# Designing a minibinder against ATP synthase subunit delta

The binder covers a mostly helical surface of bacterial ATP synthase subunit delta, formed by the start of the chain and a stretch nearer its middle.

Target sequence: MSSEKIAKRYAKALMSLANGDQALQGRFDEQLAAIEELFQDKEVRKVISSPIVNPDLLKAVFDNVSAQIGASDVLKQFINLLVETRRTAVLPEIAAAFHKLYLTELGQTEATVVTAVALEPKEFEEIQAKVEEMLGKRVILSTQIDKSILGGFVIKIDNNLIDMSLRTKLDNMTKFAVS

Starting binder, 66 residues: SQYDLMEFLAEAANGDGSEAGKRRRERRLRRIIARAILEVLLEEMDDDDDDEIIRHDIRILRRILA

Computed backbone of the complex, before any changes:
């Protein structure tokens, strides 16, 4: 069983607890994002993920984290249950899964545009508008640079790709080879 | 009867501030959340999820709800 699969189930449980209250969903998403940011620290991850850490110490750590981020009682108790089930190590995956569920509740999705060079702000806006038109929903667009595509762009949405790169166009030009 | 989360939050806003009252509300909240997690784990369980890890979570959550 992958940690991502388990994390999706915990995220779904938290979403069901919000019972369609988008303000509450948004607070959970914000609080989970703050916790996910703390997991970027390697020493924090090592301690929290260690199977030999005392559960009472781990609970005390997460109680302090909850106070620091101003977490609601619901999220605090949700995390305490993760300590009990030994699932605190999957909190980053839970946060990511919950964020995707939250965007779905808002009628939004995330996409990444990959280009060979940095986009100008105007180009970014044009790509975002095109992607939103194609999908029929609002898009949270981020950028990535990959010089190997040579030019053009690739759009990643979940596991799907829309490849309009120069690399692919040049590969296709083998059909026009001079005999 | 079990409360949903929204009923719990409305009642907690009017609850007493005593230490015993706070502990009682925390236990009830813990059970509401544990039940929500357990329901999702059981509902989405399939034959490919028979490994020890899922069963471990279910055992702990059932103990909390006992």
């Amino acid at each position: 069983m992958s940690s991502e699969k388990i994390a999706k189930r915990y995220a779904k449980a938290l979403m069901s607890l919000a019972n369609g209250d988008q303000a509450l969903q948004g607070r959970f998403d914000e609080q989970l994002a703050a916790i996910e940011e703390l997991f970027q620290d390697k020493e924090v991850r090592k301690v929290i993920s260690s199977p030999i850490v005392n559960p009472d110490l781990l609970k005390a750590v997460f109680d302090n984290v909850s106070a620091q981020i101003g977490a609601s009682d619901v999220l605090k108790q949700f995390i305490n249950l993760l300590v009990e089930t030994r699932r605190t190590a999957v909190l980053p995956e839970i946060a990511a899964a919950f964020h995707k569920l939250y965007l779905t509740e808002l009628g939004q999705t995330e996409a990444t545009v990959v280009t060979a060079v940095a986009l100008e702000p105007k180009e970014f806006e044009e790509i975002q508008a095109k992607v939103e038109e194609m999908l029929g929903k609002r898009v949270i667009l981020s950028t990535q640079i990959d010089k190997s595509i040579l030019g053009g762009f690739v759009i990643k949405i979940d596991n799907n790709l829309i490849d309009m790169s120069l690399r692919t166009k040049l590969d296709n030009m083998t059909k026009f080879a001079v005999s | 009867s079990q409360y949903d989360l929204m009923e719990f939050l409305a009642e907690a806003a009017n609850g007493d501030g005593s230490e015993a009252g706070k502990r009682r509300r925390e236990r009830r909240l813990r059970r509401i959340i544990a039940r929500a997690i357990l329901e999702v784990l059981l509902e989405e369980m399939d034959d490919d999820d028979d490994d020890e890890i899922i069963r471990h979570d279910i055992r702990i959550l059932r103990r909390i709800l006992a």

At the outset, the binder's second helix lies across the target's Tyr10, Ala13, Leu17, Val74, Phe78 and Leu81. The target's basic Lys5, Arg9 and Lys12 border this hydrophobic patch, while its Glu84, Thr85 and Arg87 meet the binder's third helix. Every structure and outcome here is a computed view of the interface, not a laboratory result. Each design is made from, and compared with, the best so far, called the working design.

Design 1. Does binding to the target get worse or better with L9V/I33V/E44L? Result: Worse, the prediction says. The smaller valines at binder positions 9 (first helix) and 33 (second helix) both lose touch with the target's Val74. Further along the second helix, Leu44 keeps a backbone hydrogen bond to target Arg9 but cannot make glutamate's salt bridges to Arg9 and Lys12. Lost packing and lost charge pairing may both contribute, and the changes are dropped.

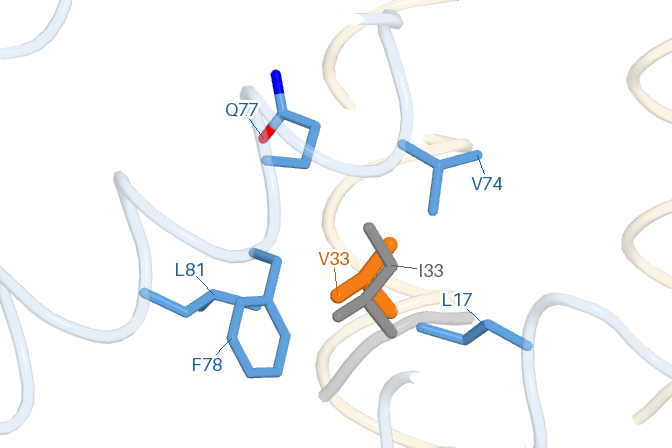
I33V among target Leu17, Val74, Gln77, Phe78 and Leu81, with the old side chain gray, the new one orange and target residues blue. Each close-up shows one of several predicted models, with close polar atoms joined by dashes; the text goes by what most predictions agree on, which may be fewer bonds.

Design 2. With E11D, is binding tightened or loosened? Result: Seemingly neither, as modelled. Neither glutamate nor the shorter aspartate makes steady contact with the target from this first-helix position, so the starting binder remains the working design.

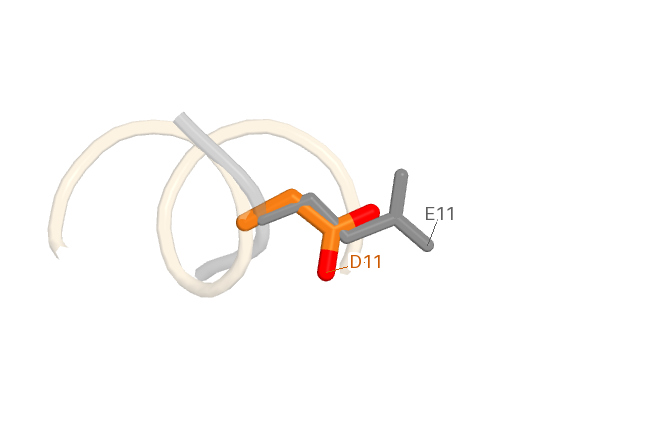
E11D, with no target residue close enough to be drawn.

Design 3. What is the effect of R30Y on how well the binder recognises the target? Result: Predicted recognition improves. In the binder's second helix, Arg30 forms a salt bridge with target Glu84. Tyrosine gives that up and lies against target Gln77, Asn80 and Leu81. A broad ring covering this helical surface probably offers more than an ion pair competing with water. This becomes the working design.

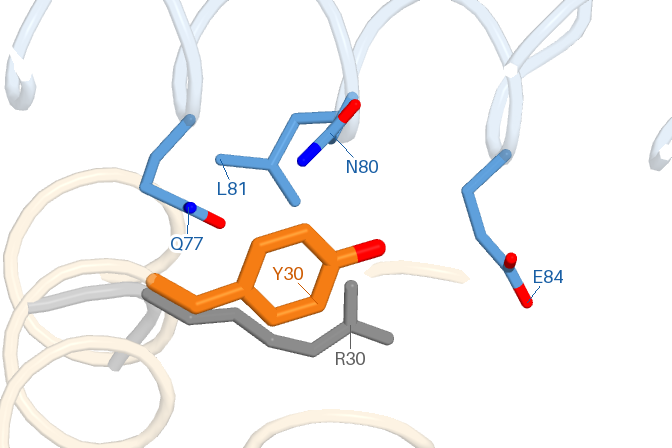
R30Y with target Gln77, Asn80, Leu81 and Glu84.

Design 4. Does binding get worse or better with E26A? Result: Most likely neither, by prediction. Glutamate and alanine alike only graze target Gln77 from the second helix, suggesting that the acid adds little here. The change is not kept.

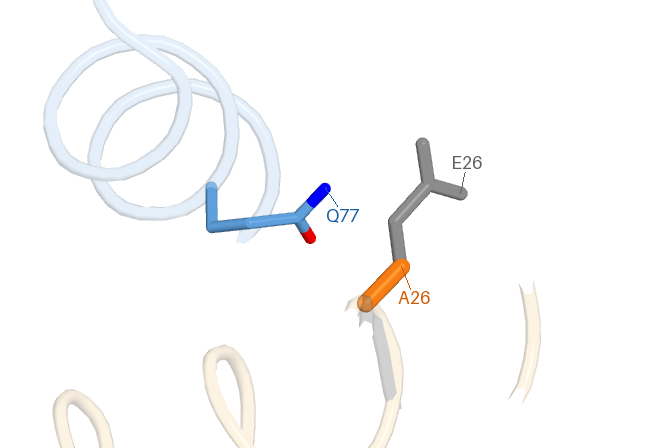
E26A beside target Gln77.

Design 5. Does I53M tighten or loosen binding? Result: Neither, by the look of the prediction. The binder's third-helix Ile53 makes a backbone hydrogen bond to target Arg87. The longer methionine keeps it and adds packing against target Ser2, Ile6 and Arg87. Elsewhere, binder Ile64 meets target Glu84, but binder His56 loses its hydrogen bond to the backbone of target Thr85. The gains and loss may cancel, and the working design stands.

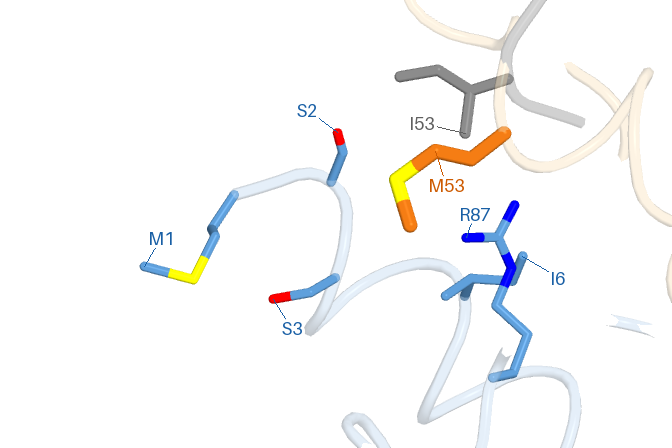
I53M with target Met1, Ser2, Ser3, Ile6 and Arg87.

Design 6. How does L29E/D49G/I54M affect recognition? Result: Recognition is predicted to suffer. Glycine in the binder's loop removes Asp49's salt bridges to target Lys5 and Arg9 and its contact with Met1. Second-helix Glu29 keeps leucine's neighbours and adds a hydrogen bond to the backbone of target Val74, but puts an acid beside target Asp73. Third-helix Met54 trades target Met1 for Ile6. Poorer charge matching is a plausible cause, though no change is isolated, and none is kept.

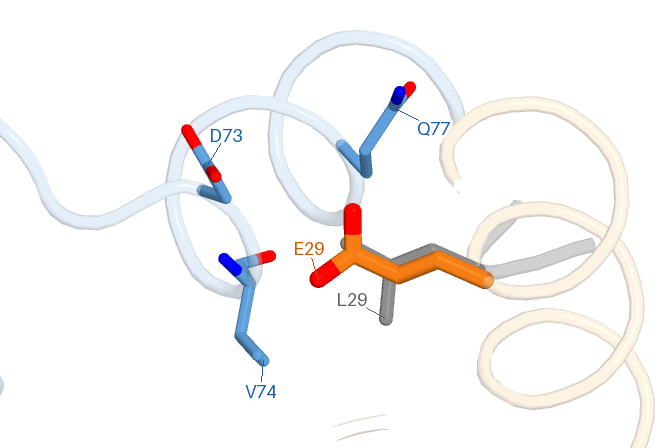
L29E with target Asp73, Val74 and Gln77.

Design 7. Is binding worse or better with Y30K/A36M/D50L? Result: Worse, as computed. Binder Lys30 pairs with target Glu84 and still touches Leu81, but gives up the ring's contacts with Gln77 and Asn80. Binder Met36 meets target Leu17 as alanine does, and Leu50 in the loop reaches target Lys5. Despite some gains elsewhere, the second helix loses contacts with target Val74, Phe78 and Arg9, so it may sit less snugly. The working design keeps Tyr30 and takes none of these changes.

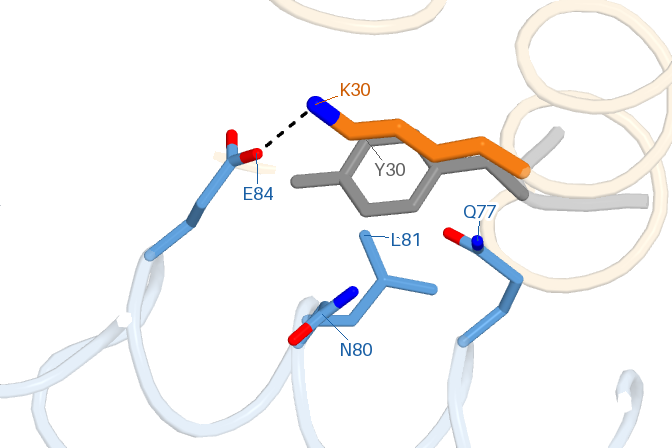
Y30K with target Gln77, Asn80, Leu81 and Glu84.

Design 8. With D47E, is binding tightened or loosened? Result: Seemingly neither, in the prediction. The change preserves the charge at the end of the second helix, where neither acid holds a steady target contact. It is set aside.

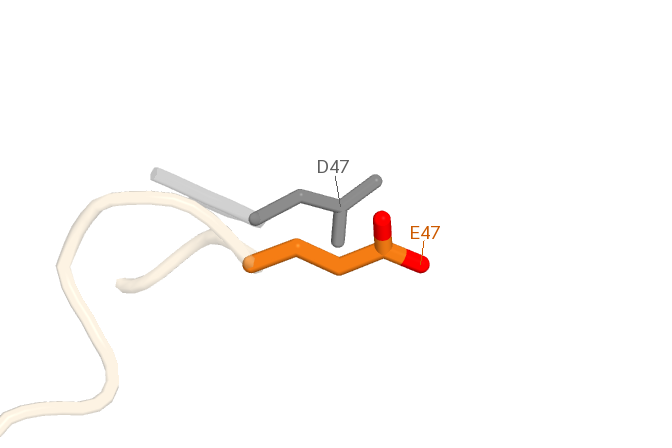
D47E, with no target residue near enough to appear.

Design 9. What does E26S/D46K/D57L do to recognition? Result: Predicted recognition suffers badly. In the working design, Glu26 only brushes the target, but second-helix Asp46 pairs with target Lys5, and third-helix Asp57 has a hydrogen bond to target Tyr10 and a salt bridge to Arg87. The altered binder cannot be placed reliably, so its contacts are unknown. Lysine could repel target Lys5, and leucine cannot supply aspartate's polar bonds. Either might explain the loss, and the design is dropped.

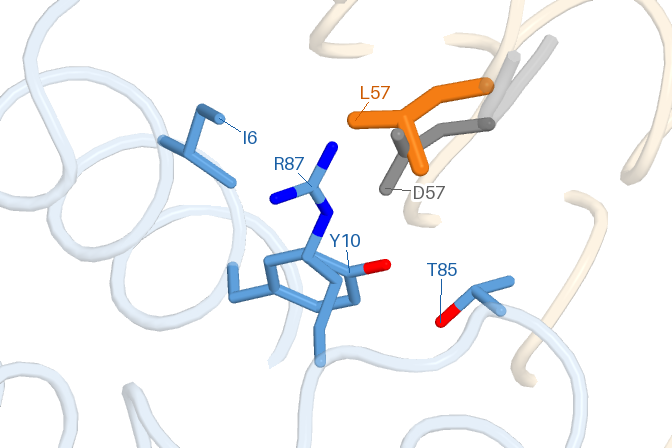
D57L with target Ile6, Tyr10, Thr85 and Arg87.

Design 10. Does binding get worse or better with E44A? Result: Most likely neither, as modelled. Alanine still rests on target Arg9 but loses the backbone hydrogen bond to it and the salt bridge to Lys12. The binder's neighbouring Glu43 takes over the pairing with target Lys12, which may compensate. The working design is unchanged.

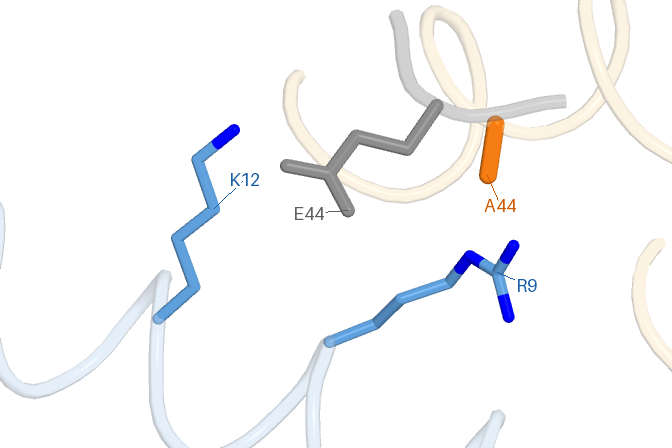
E44A with target Arg9 and Lys12.

Design 11. Does M6R tighten or loosen binding? Result: Neither is expected. The binder's first-helix Met6 has no steady target contact, and arginine merely skims target Asn19 and Asp21 without forming a salt bridge. The change is not kept.

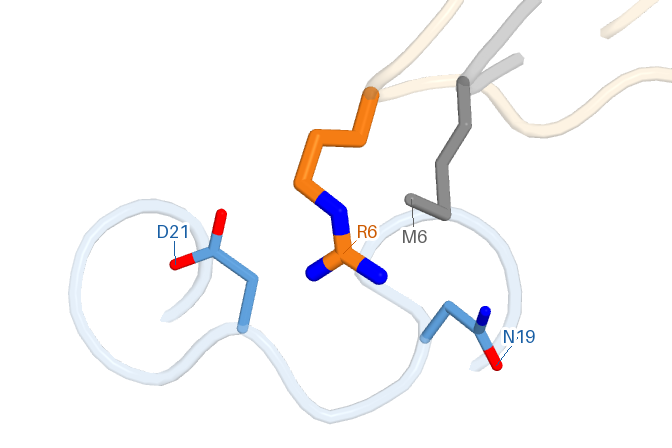
M6R near target Asn19 and Asp21.

Design 12. How does recognition respond to L29F/Y30W/A34L? Result: It suffers greatly in the prediction. In the working design, Leu29 covers target Asp73, Val74 and Gln77, while Tyr30 and Ala34 both lean on target Leu81. Enlarging all three may crowd the second helix away from the target. No dependable bound arrangement emerges to confirm that or to single out a change, and the working design stands.

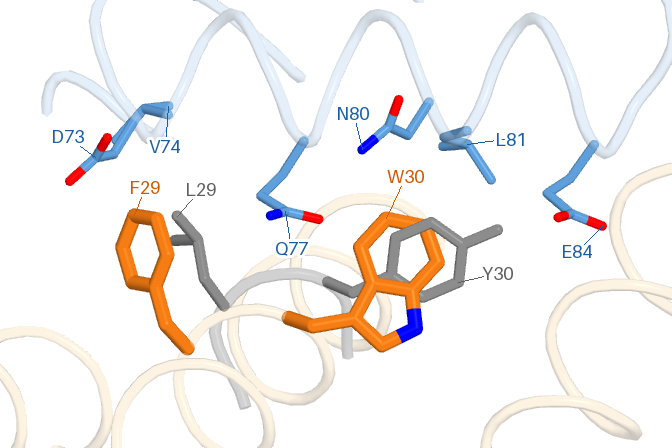
Y30W and L29F with target Asp73, Val74, Gln77, Asn80, Leu81 and Glu84.

Design 13. Is binding worse or better with D50V? Result: Probably neither, by prediction. Asp50 in the binder's loop hardly reaches target Met1, whereas valine rests against target Lys5. This peripheral contact appears to be worth little, and aspartate stays.

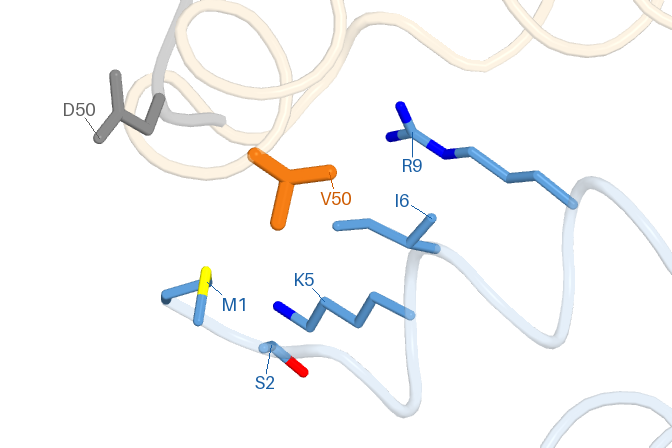
D50V with target Met1, Ser2, Lys5, Ile6 and Arg9.

Design 14. With L5F, is binding tightened or loosened? Result: Seemingly neither, as computed. Phenylalanine in the first helix keeps leucine's contacts with target Leu17 and Val74 and extends to Leu24. Binder Gln2 and Ile64 also gain contacts, while binder His56 loses its hydrogen bond to target Thr85. The wider contact brings no clear benefit, and the change is left out.

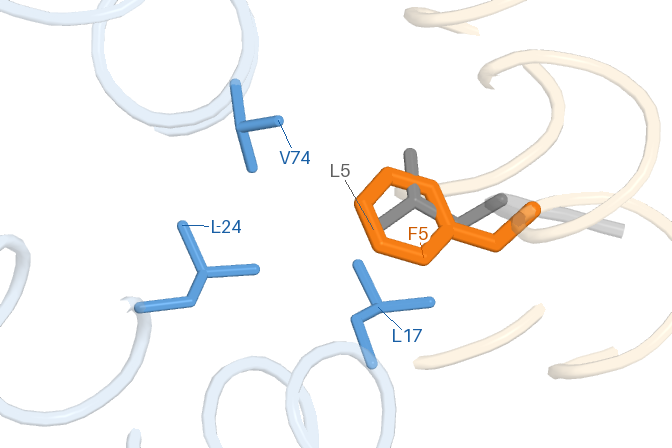
L5F with target Leu17, Leu24 and Val74.

Design 15. What is the effect of I33V/E44A/I53M on recognition? Result: Predicted recognition improves. Binder Val33 releases target Val74 but keeps Leu17, Gln77, Phe78 and Leu81. Binder Met53 adds packing on target Ser2, Ser3, Ile6 and Arg87. Alanine removes binder Glu44's salt bridge, while Glu43 and Asp47 pair with target Lys12 and Arg9, respectively. E44A and I53M are each neutral alone, and I33V is never tried alone, so the credit belongs to the combination. All three enter the working design.

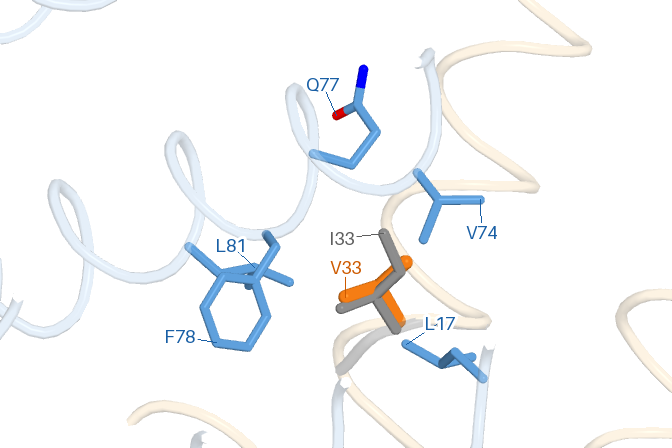
I33V with target Leu17, Val74, Gln77, Phe78 and Leu81.

Design 16. Does D47E make binding worse or better in this working design? Result: Most likely neither, as modelled. Binder Asp47 now pairs with target Arg9, and glutamate does the same, so either length seems to serve. An added salt bridge between binder Arg63 and target Glu84 makes no evident difference. Aspartate stays.

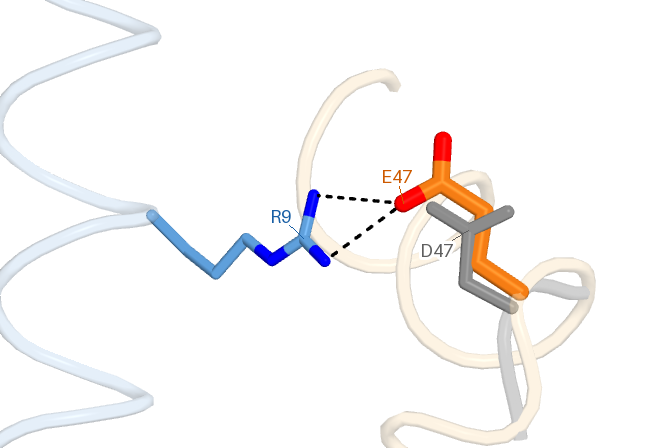
D47E beside target Arg9.

Design 17. With Y30W/I37F/M53T, is binding tightened or loosened? Result: Greatly loosened, by the look of the prediction. The binder's Trp30 and Phe37 keep their predecessors' partners, but Val33, between them on the second helix, loses target Leu17, Phe78 and Leu81. The larger rings may prop the helix off the hydrophobic patch. Binder Thr53 also sheds methionine's packing, retaining only the backbone hydrogen bond to target Arg87. These effects cannot be separated, and the changes are dropped.

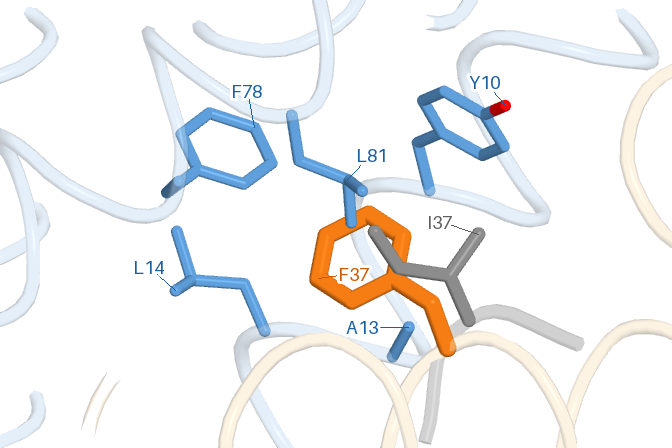
I37F with target Tyr10, Ala13, Leu14, Phe78 and Leu81.

Design 18. How does R25T affect recognition? Result: Predicted recognition looks essentially the same. Neither arginine nor threonine steadily engages the target from this second-helix position, and the change is not kept.

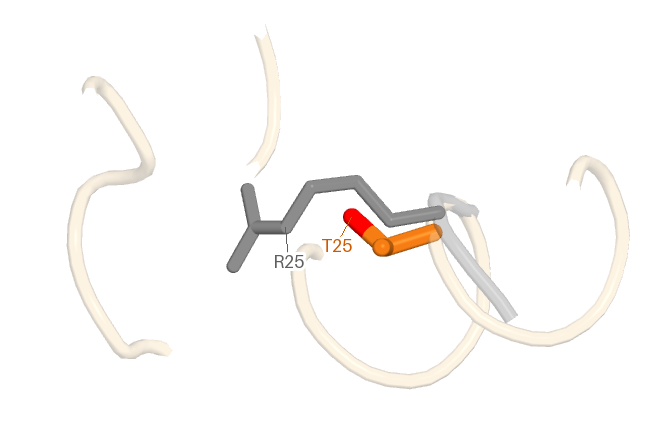
R25T, with no target residue close enough to be drawn.

The best overall is design 15, which carries R30Y/I33V/E44A/I53M and is predicted to bind far better than the starting binder.

Final sequence: SQYDLMEFLAEAANGDGSEAGKRRRERRLYRIVARAILEVLLEAMDDDDDDEMIRHDIRILRRILA

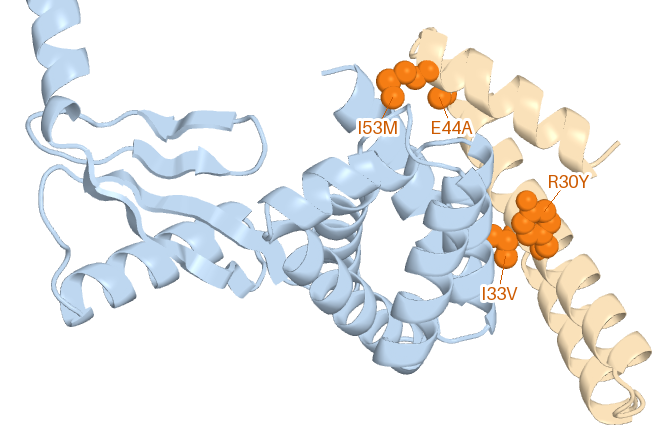
The whole final complex, with the target pale blue, the binder pale orange and side chains that differ from the start as orange spheres.

What does this target want from a binder? The predictions favor a closely fitting, largely hydrophobic second helix. The binder's Leu29, Val33, Ala34, Ala36, Ile37 and Val40 supply small and medium side chains over the patch around target Leu17, Phe78 and Leu81. Tyrosine at binder position 30, lying on target Gln77, Asn80 and Leu81, is the only change that improves predicted binding alone.

Around that core, the predictions favor acids facing the target's basic residues: binder Glu43, Asp47 and Asp49 toward target Lys12, Arg9 and Lys5, and binder Asp57 toward target Arg87 and the hydroxyl of Tyr10. A flexible methionine at binder position 53 reaches the start of the target chain and is favored in company with Val33 and Ala44.

The predictions disfavor enlarging several core side chains at once, and sets of changes that strip the binder of Asp49, or of Asp46 and Asp57, although these warnings all come from combined changes. Single changes at the rim leave predicted binding about the same, even when they add a contact.